Interviewer: What is the target, and where on it does the binder sit? The starting sequences are these.
Target: MRSELGADTRGVDDIASEIADRVLALGVRVCTAESLTTGRIAAALGKAREASTWFAGGVVAYTDEAKFSALGVPRGPVVSEHCAEQMARGAAELLQAEVSVAVTGAAGPEGAEGHPAGTVMLAVHGPDGAEVCTVQFAGEPADVVEQTIRVALVSVLACLERLAARTGAAQ
Starting nanobody: QVQLVESGGGLVQAGGSLRLSCAASGFTYDELLSYWYRQAPGKEREWVAAIFLPFGSTEYADSVKGRFTISRDNAKNTVYLQMNSLKPEDTAVYYCYVRGVEDYWGQGTQVTVSA

The two are predicted to dock like this:
């Protein structure tokens, strides 16, 4: 069962704390590019230990035009894997971070661009390139947003653990 | 609550193959990091392979790279470790480990590779 909004903030904070441990060991910086989550991924990262040394910040690009102008996303569909990938790349370049996570999608109650409500595109940009996927989340718009935040943070952690394994840093 | 059940271990000749399974129940999106670890007699538990969801990226310990393949069947909520070209030094108890908000370990399955 998915926890209630706010009741499981310890879990999000625990993931962010593990992210902090990994970035401090690796010496990399992390940033975010957010649409539907409205800066809440960035907020979780910014609360973590020593964030001023590794968290480069984030961009909330809530409108289509904000994605195009602030993050350099090519004009076109914004509920797409291509858009998520370009948001992550754009934020990494703008904020000078090695690792970036981006999310865009249709939280609901209605779909967007031919995708049903609950559709989220997630991208992680890292030194070895970018990964992108589409995830279908269940629930109300608030549930979709909460699940997106958690999956985005775990995806950052996964990227960092993969980098650590390749470099022989702490596993 | 997540529960993990490993299966597929056994006795096999060097050069042979085994496929380990880790079936999960209660698994959610926040338990995305799935690992196989192993522990040989008298040694510390060591990481073997990982699969990182939602993207499905994989990583392997150098000692098993090219011989082992980790995969996942989301419909069955099961993670697999395909072990080929097995060597006596692969003899160990193999553990499934899932990481997210909380950590979950399986009970382990014995793999024995005879010369």
């Amino acid at each position: 069962m998915r926890s209630e909004l706010g009741a499981d903030t310890r879990g999000v904070d625990d993931i962010a704390s593990e992210i902090a441990d990994r970035v401090l060991a690796l010496g990399v910086r992390v940033c975010t590019a957010e649409s539907l989550t409205t800066g809440r991924i960035a907020a979780a990262l910014g609360k973590a230990r020593e964030a001023s040394t590794w968290f480069a910040g984030g961009v909330v690009a809530y409108t289509d035009e904000a994605k195009f102008s602030a993050l350099g996303v090519p004009r076109g569909p914004v509920v797409s894997e291509h858009c998520a990938e370009q948001m992550a790349r754009g934020a990494a370049e703008l904020l000078q971070a090695e690792v970036s996570v981006a999310v865009t999608g249709a939280a609901g109650p209605e779909g967007a661009e031919g995708h049903p409500a609950g559709t989220v595109m997630l991208a992680v940009h890292g030194p070895d390139g970018a990964e992108v996927c589409t995830v279908q989340f269940a629930g109300e718009p608030a549930d979709v947003v909460e699940q997106t935040i958690r999956v985005a943070l775990v995806s950052v952690l996964a990227c960092l653990e993969r980098l650590a394994a390749r470099t022989g840093a702490a596993q | 609550q997540v529960q993990l059940v490993e299966s597929g271990g056994g006795l096999v000749q060097a050069g042979g193959s085994l496929r380990l399974s880790c079936a999960a129940s209660g698994f959610t999106y926040d338990e995305l990091l799935s690992y196989w670890y192993r522990q040989a007699p008298g040694k510390e538990r060591e990481w073997v392979a990982a699969i990182f969801l939602p993207f499905g990226s994989t990583e392997y310990a150098d000692s098993v790279k090219g011989r082992f393949t980790i995969s996942r069947d989301n419909a069955k909520n099961t993670v697999y470790l395909q072990m080929n070209s097995l060597k006596p030094e692969d003899t160990a108890v193999y553990y499934c480990y899932v990481r997210g908000v909380e950590d979950y370990w399986g009970q382990g399955t014995q793999v024995t590779v005879s010369a």

Designer: The target is a CinA family protein from Microcella, and the sequence may be just one domain of it. The binder is a nanobody, numbered here simply by position along the chain. In the starting model it covers a mixed surface. Target strands offer a mostly greasy patch around Leu122, Val124 and Cys133, with Glu131 beside it. Target helices add Val151, Val154 and Ala158, plus the charged Glu161, Arg162 and Arg166. The binder's Phe55 covers the strand patch, its Glu59 pairs with the target's Arg166, and its Arg99 pairs with the target's Glu18 and Glu161.

Everything said here about structure or binding is a structure model's reasonable guess, not a laboratory measurement.

Interviewer: What happens to predicted binding if we go with Leu32 to Tyr and Glu59 to Asp?

Designer: Leu32, in CDR1, packs against the target's Val151 and Val154. Glu59, in CDR2, lies along Arg162 and Arg166 and forms a salt bridge with Arg166. With both substitutions, binding is predicted to get weaker, so the starting design remains the reference. The model doesn't settle on a placement for this mutant, so its new contacts can't be read. Asp keeps the negative charge but is shorter, so it may not reach the arginines from the same position.

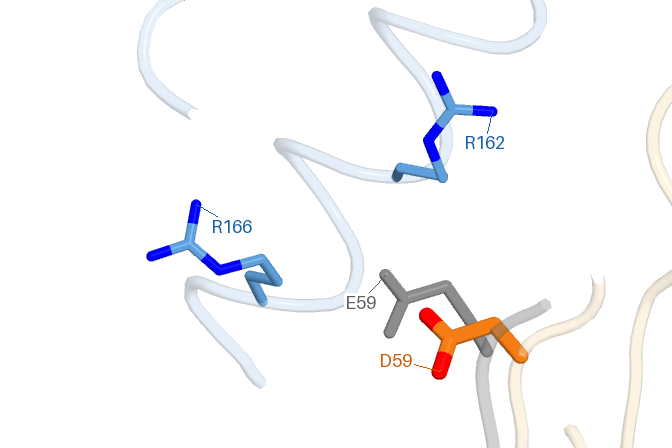
Glu59 to Asp in the binder, near the target's Arg162 and Arg166; old side chain gray, new one orange, target residues blue. Here and below, any dashes link polar atoms that lie close in one sampled model; the text follows the consensus of the predictions, so the two can differ.

Interviewer: Where does the Asp30 to Glu, Phe52 to Ile and Glu59 to Asp variant stand relative to the best design so far?

Designer: Asp30, in CDR1, has a salt bridge with the target's Arg150. Phe52, in CDR2, packs on Ala158, Glu161 and Arg162, and Glu59 is as before. The mutant is predicted to stand behind the reference, which stays in place. Again there is no reliable placement, so the contacts don't say which of the three substitutions matters.

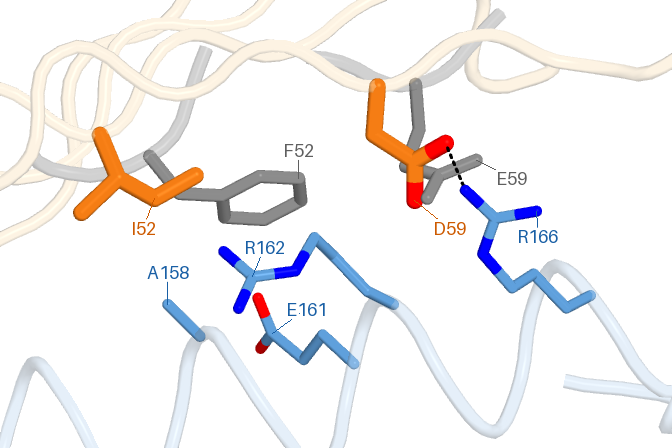
Phe52 to Ile and Glu59 to Asp in the binder, with the target's Ala158, Glu161, Arg162 and Arg166.

Interviewer: What is your best estimate for Tyr29 to Val with Phe55 to Ile: does it strengthen, weaken or preserve binding?

Designer: Tyr29, in CDR1, touches the target's Val135 and Val151. Phe55, in CDR2, spreads over Leu122, Val124, Glu131, Val132 and Cys133. The estimate is that the pair weakens binding, and by a lot; it is not kept. The mutant's pose is uncertain. Both substitutions swap an aromatic ring for a smaller side chain, which probably covers less of the target's surface.

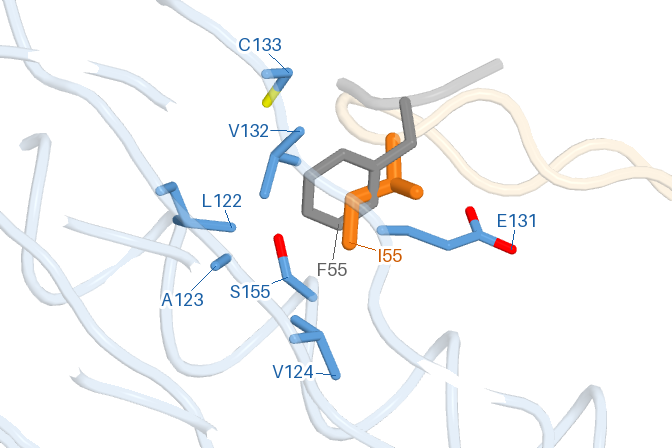
Phe55 to Ile in the binder, over the target's Leu122, Val124, Glu131, Val132 and Cys133.

Interviewer: What happens to predicted binding with Leu32 to Tyr, Phe52 to Ile, Pro54 to Leu and Glu59 to Asp together?

Designer: Three of those positions we have covered: Leu32 on the helix valines, Phe52 on Ala158, Glu161 and Arg162, and Glu59 on the arginines. Pro54, in CDR2, packs on the target's Cys133. Together, the four are predicted to improve binding, and all are carried forward. The binder shifts on the target. Ile52 now packs on Ala158, Cys159 and Arg162, Leu54 stays on Cys133, and Asp59 keeps the salt bridge with Arg166. Perhaps the shift lets the shorter Asp reach, but nothing isolates any one of the four.

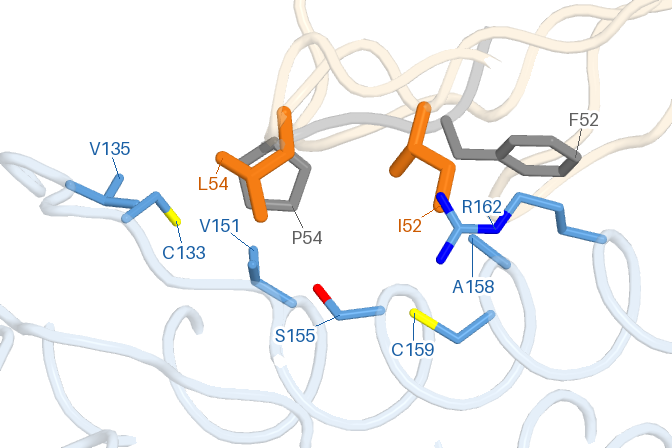
Phe52 to Ile and Pro54 to Leu in the binder, with the target's Cys133, Ala158, Cys159 and Arg162.

Interviewer: Where does a mutant with Gly26 to Trp, Asp30 to Tyr, Glu31 to Val and Ser57 to Tyr stand against the best design so far?

Designer: In the shifted pose, Gly26 touches nothing steadily, while Asp30 and Glu31 only graze the target's Arg2 and Val154. Ser57, in CDR2, hydrogen-bonds to the target's Glu131 and Arg162. The mutant is predicted to fall far behind, so the reference is unchanged. Its pose can't be trusted in detail. Tyr is much bulkier than Ser and may crowd position 57, though four changes came at once.

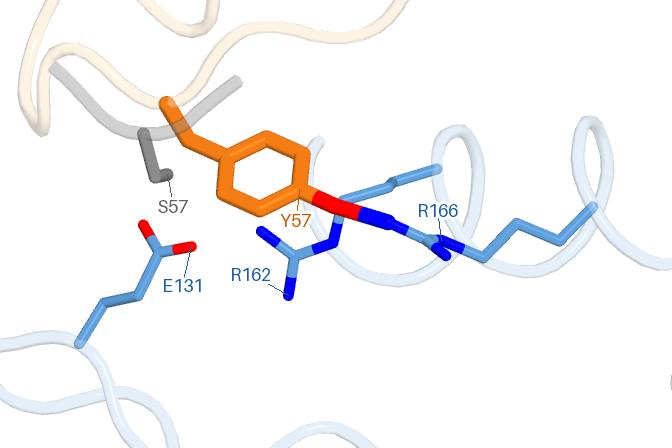
Ser57 to Tyr in the binder, near the target's Glu131, Arg162 and Arg166.

Interviewer: Would you estimate that Phe27 to Glu, Tyr29 to Phe and Asp30 to Glu strengthen, weaken or preserve binding?

Designer: All three sit in CDR1. Phe27 has no steady contact, and Tyr29 and Asp30 make only marginal ones near the target's Arg2. The estimate is that the trio strengthens binding, and it joins the best design so far. Glu30 now forms a salt bridge with the target's Arg150, a sensible match of opposite charges. Glu27 and Phe29 touch nothing steadily. The pose moves again, so the credit stays shared.

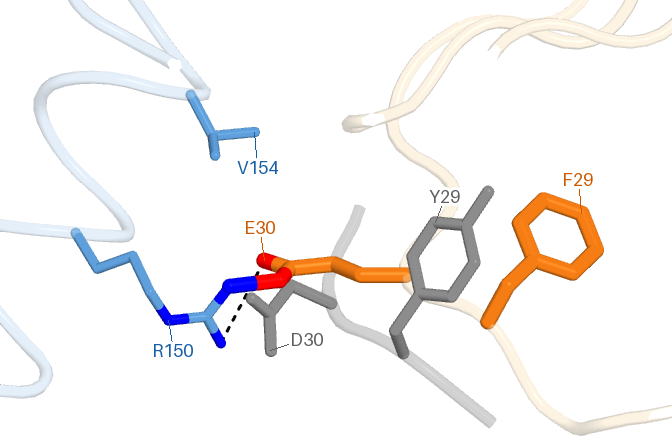
Tyr29 to Phe and Asp30 to Glu in the binder, with the target's Arg150 and Val154; the old binder is laid onto the new pose.

Interviewer: What happens to predicted binding if we go with Glu31 to Pro and Tyr35 to Asn?

Designer: Glu31 has no steady contact. Tyr35, in CDR1, packs on the target's Glu161 and Ala165, and its side chain hydrogen-bonds to the backbone of Glu161. Binding is predicted to improve greatly, and both substitutions are kept. The contacts don't explain it: Asn35 merely brushes Ala165, and Pro31 touches nothing. The one visible gain is that the binder's Leu33 now also packs on Arg162.

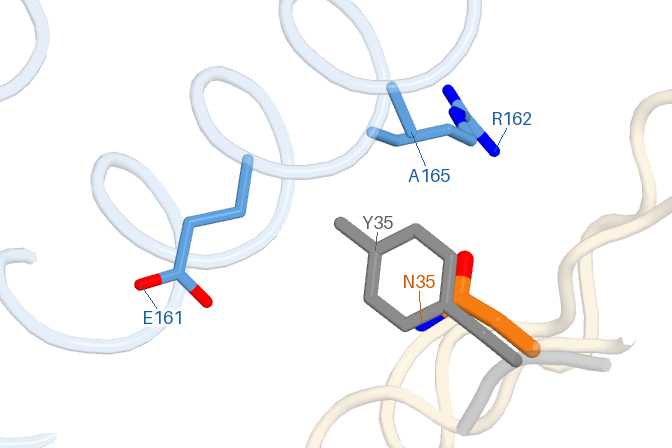
Tyr35 to Asn in the binder, beside the target's Glu161, Arg162 and Ala165.

Interviewer: Where does the variant with Thr28 to Tyr, Tyr32 to His and Ser57 to Asn stand relative to the best design so far?

Designer: Thr28 is out of contact. Tyr32 packs on the target's Val154, Leu157, Ala158 and Glu161 and hydrogen-bonds to Glu161, while Ser57 hydrogen-bonds to Glu131 and Arg162. This mutant is predicted to be far behind and is dropped. His32 keeps the hydrogen bond but loses Leu157, and Asn57 keeps Glu131 but loses Arg162. The smaller, more polar His probably suits the greasy side of the helix less well.

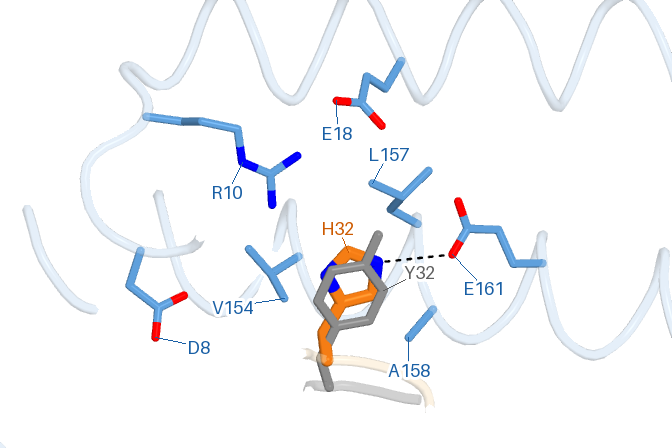
Tyr32 to His in the binder, with the target's Val154, Leu157, Ala158 and Glu161.

Interviewer: Does the set Ile52 to Leu, Phe55 to Ala, Asp59 to Gln and Arg99 to Lys strengthen, weaken or preserve binding, by your best estimate?

Designer: Ile52 packs on the target's Ala158, Cys159 and Arg162, and Phe55 covers the strand patch. Asp59 pairs with Arg166. Arg99, in CDR3, pairs with Glu18 and Glu161. The set is estimated to weaken binding severely, so the best design stands. No confident placement comes with it. Ala is far smaller than Phe and likely leaves the strand patch poorly covered, but the other three may contribute.

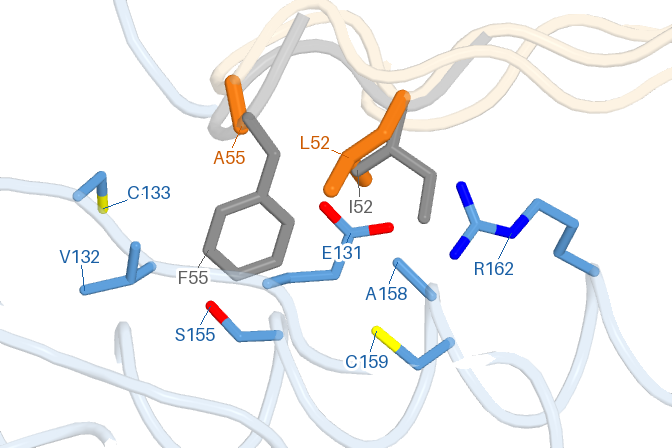
Ile52 to Leu and Phe55 to Ala in the binder, laid onto the earlier pose, with the target's Val132, Cys133, Ala158 and Arg162.

Interviewer: What happens to predicted binding with Ile52 to Gly, Leu54 to Ile and Val101 to Leu?

Designer: Ile52 has the contacts just described, Leu54 packs on the target's Cys133, and Val101, in CDR3, packs on Asp8. Binding is predicted to become much weaker, and none of the three is kept. Gly52 and Leu101 lose steady contact, and Ile54 turns to Val151 and Val154. Ser57 and Asp59 also lose contacts with Arg162. Gly has no side chain to pack with, a likely part of the loss.

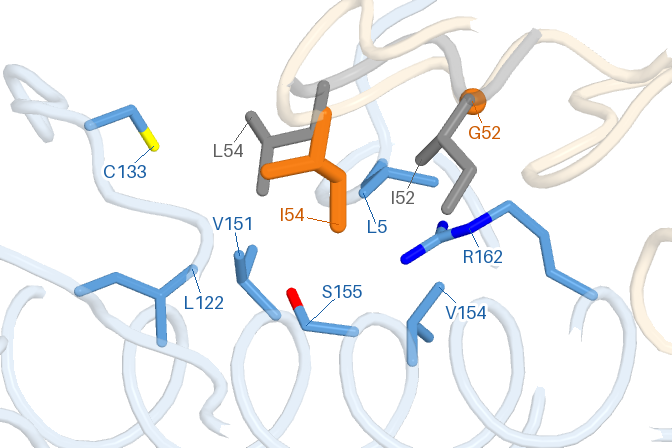
Ile52 to Gly and Leu54 to Ile in the binder, with the target's Cys133, Val151, Val154 and Arg162.

Interviewer: Where does the Phe55 to Arg and Val101 to Asn variant stand against the best design so far?

Designer: Phe55 lies over the target's strand patch, reaching Ser155 and Cys159 too, and Val101 packs on Asp8. The mutant is predicted to trail by a wide margin, so the reference holds. Its pose is unreliable. Arg brings a positive charge to a largely greasy patch, which is probably unfavorable even with the target's Glu131 nearby. Asn101 can't be ruled out as a contributor.

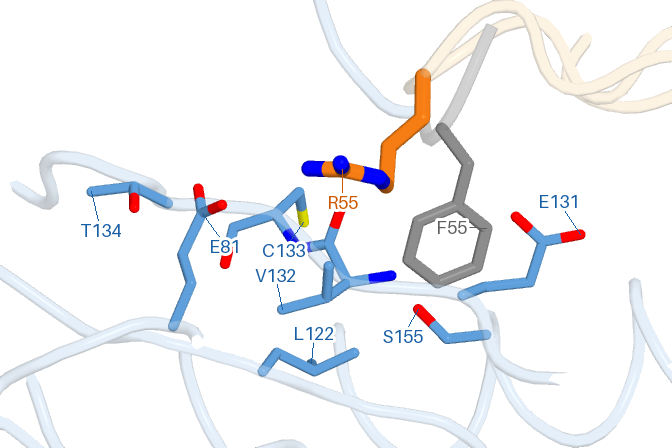
Phe55 to Arg in the binder, laid onto the earlier pose, with the target's Leu122, Glu131, Val132 and Cys133.

Interviewer: What is your estimate for Leu53 to Trp, Tyr97 to Gln and Val101 to Phe: stronger, weaker or preserved binding?

Designer: Leu53, in CDR2, packs on the target's Glu4 and Leu5. Tyr97, in CDR3, has no steady contact, and Val101 sits on Asp8. Binding is estimated to be stronger, and all three substitutions carry forward. Phe101 now packs on the target's Arg10, while Trp53 and Gln97 make no steady contact. A broad aromatic ring can pack well against arginine, which may help, though the three aren't separated.

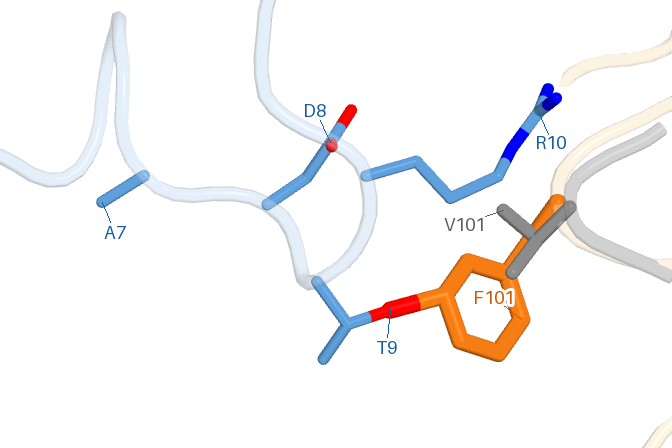
Val101 to Phe in the binder, near the target's Asp8, Thr9 and Arg10.

Interviewer: What happens to predicted binding if we go with Leu33 to Met, Ala50 to Trp and Gly100 to Gln?

Designer: Leu33 packs on the target's Glu161 and Arg162, and Ala50, in CDR2, on Arg162. Gly100, in CDR3, uses its backbone to hydrogen-bond to Arg10. Binding is predicted to get much weaker, and the best design is unchanged. Met33 keeps only Glu161, Trp50 still meets Arg162, and Gln100 loses its contact. The pose shifts, costing Ser57 its hydrogen bond to Arg162. Trp is far larger than Ala and may push the binder out of place.

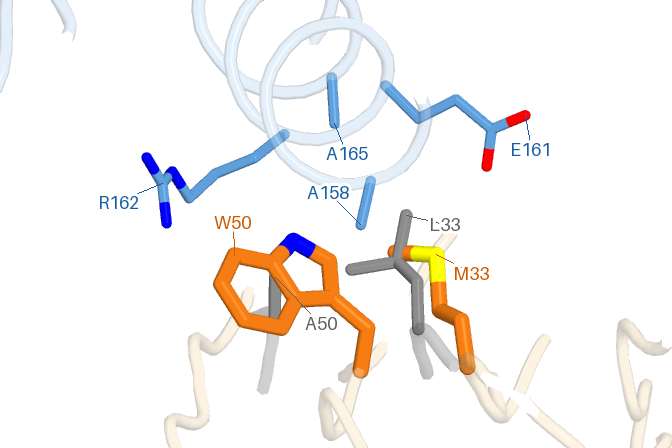
Leu33 to Met and Ala50 to Trp in the binder, with the target's Ala158, Glu161, Arg162 and Ala165.

Interviewer: Where does a mutant with Leu33 to Gly, Gly100 to His and Phe101 to Leu stand relative to the best design so far?

Designer: Leu33 rests on the target's Glu161 and Arg162, while Gly100 and Phe101 both engage Arg10. The mutant is predicted to be far behind and goes no further. Gly33 and His100 have no steady contact, and Leu101 only grazes Ile15. Tyr32 also loses its hydrogen bond to Glu161. The simplest inference is lost packing from smaller side chains at 33 and 101, with shares unknown.

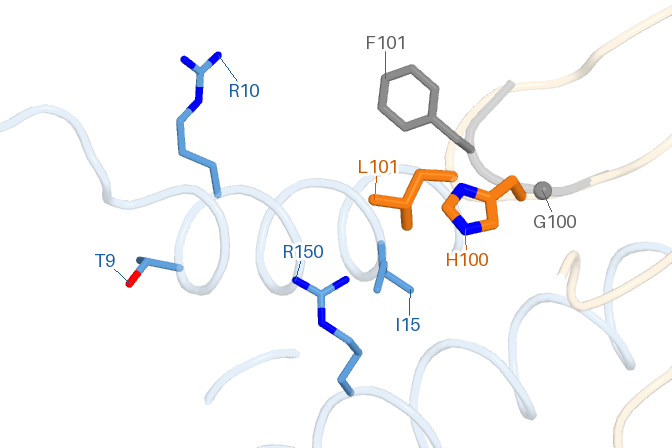
Gly100 to His and Phe101 to Leu in the binder, with the target's Thr9, Arg10 and Ile15.

Interviewer: Do Ile52 to Leu and Ser57 to Asn strengthen, weaken or preserve binding, by your best estimate?

Designer: Ile52 packs on the target's Ala158, Cys159 and Arg162, and Ser57 hydrogen-bonds to Glu131 and Arg162. The pair is estimated to weaken binding, so neither is kept. Leu52 keeps its old contacts and adds Glu131. Asn57 keeps Glu131 but loses the hydrogen bond to Arg162, the only visible loss and a plausible reason.

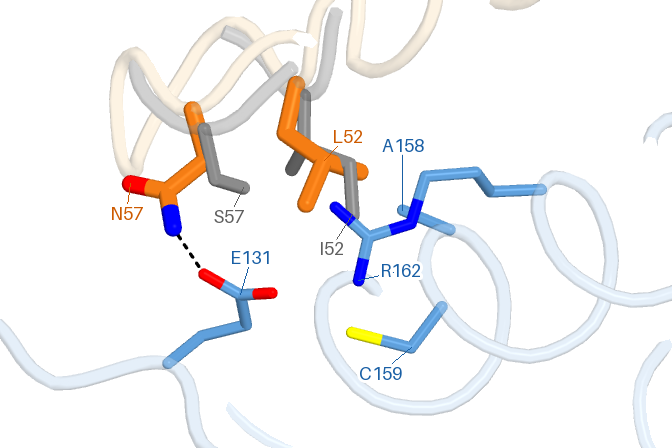
Ile52 to Leu and Ser57 to Asn in the binder, with the target's Glu131, Ala158, Cys159 and Arg162.

Interviewer: Which design finishes as the best?

Designer: The one carrying Leu53 to Trp, Tyr97 to Gln and Val101 to Phe on top of the earlier kept substitutions. It is predicted to bind far better than the starting design, and its modelled interface is confident.
Final nanobody: QVQLVESGGGLVQAGGSLRLSCAASGETFEPYLSNWYRQAPGKEREWVAAIIWLFGSTDYADSVKGRFTISRDNAKNTVYLQMNSLKPEDTAVYYCQVRGFEDYWGQGTQVTVSA

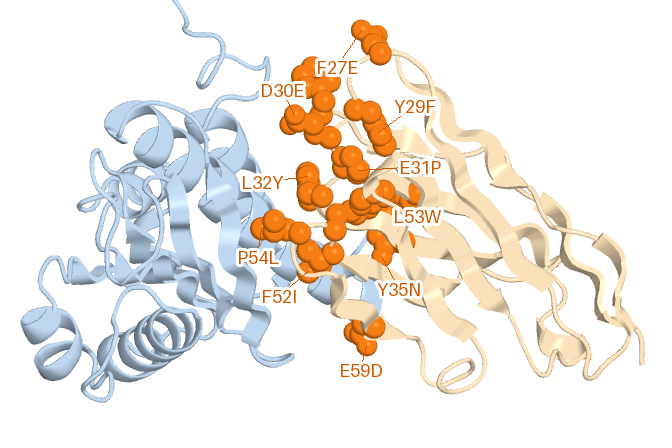
The whole final complex, target pale blue and binder pale orange, with side chains that differ from the start shown as orange spheres.

Interviewer: So what does this target want from a binder?

Designer: The predictions favor a large aromatic at 55 over the target's strand patch; Ile, Ala and Arg there all came with large predicted losses, though always alongside other changes. Beside it, they favor Ile at 52, Leu at 54 and a small Ser at 57 that can hydrogen-bond to both Glu131 and Arg162.

Along the helices, they favor Tyr at 32, Leu at 33 and a small Ala at 50. An acid at 59 suits Arg166, but Asp fared worse in two early mutants and did well only in a different combination, so context matters. Arg99 suits the target's Glu18 and Glu161. At the edge, Gly100 and Phe101 both meet Arg10.

What to avoid, as far as these grouped changes can show, is shrinking or charging position 55, emptying 33 or 52, and adding bulk at 50 or 57. The large predicted gain with Pro31 and Asn35 remains unexplained by contacts, so it is better treated as an observation than a rule.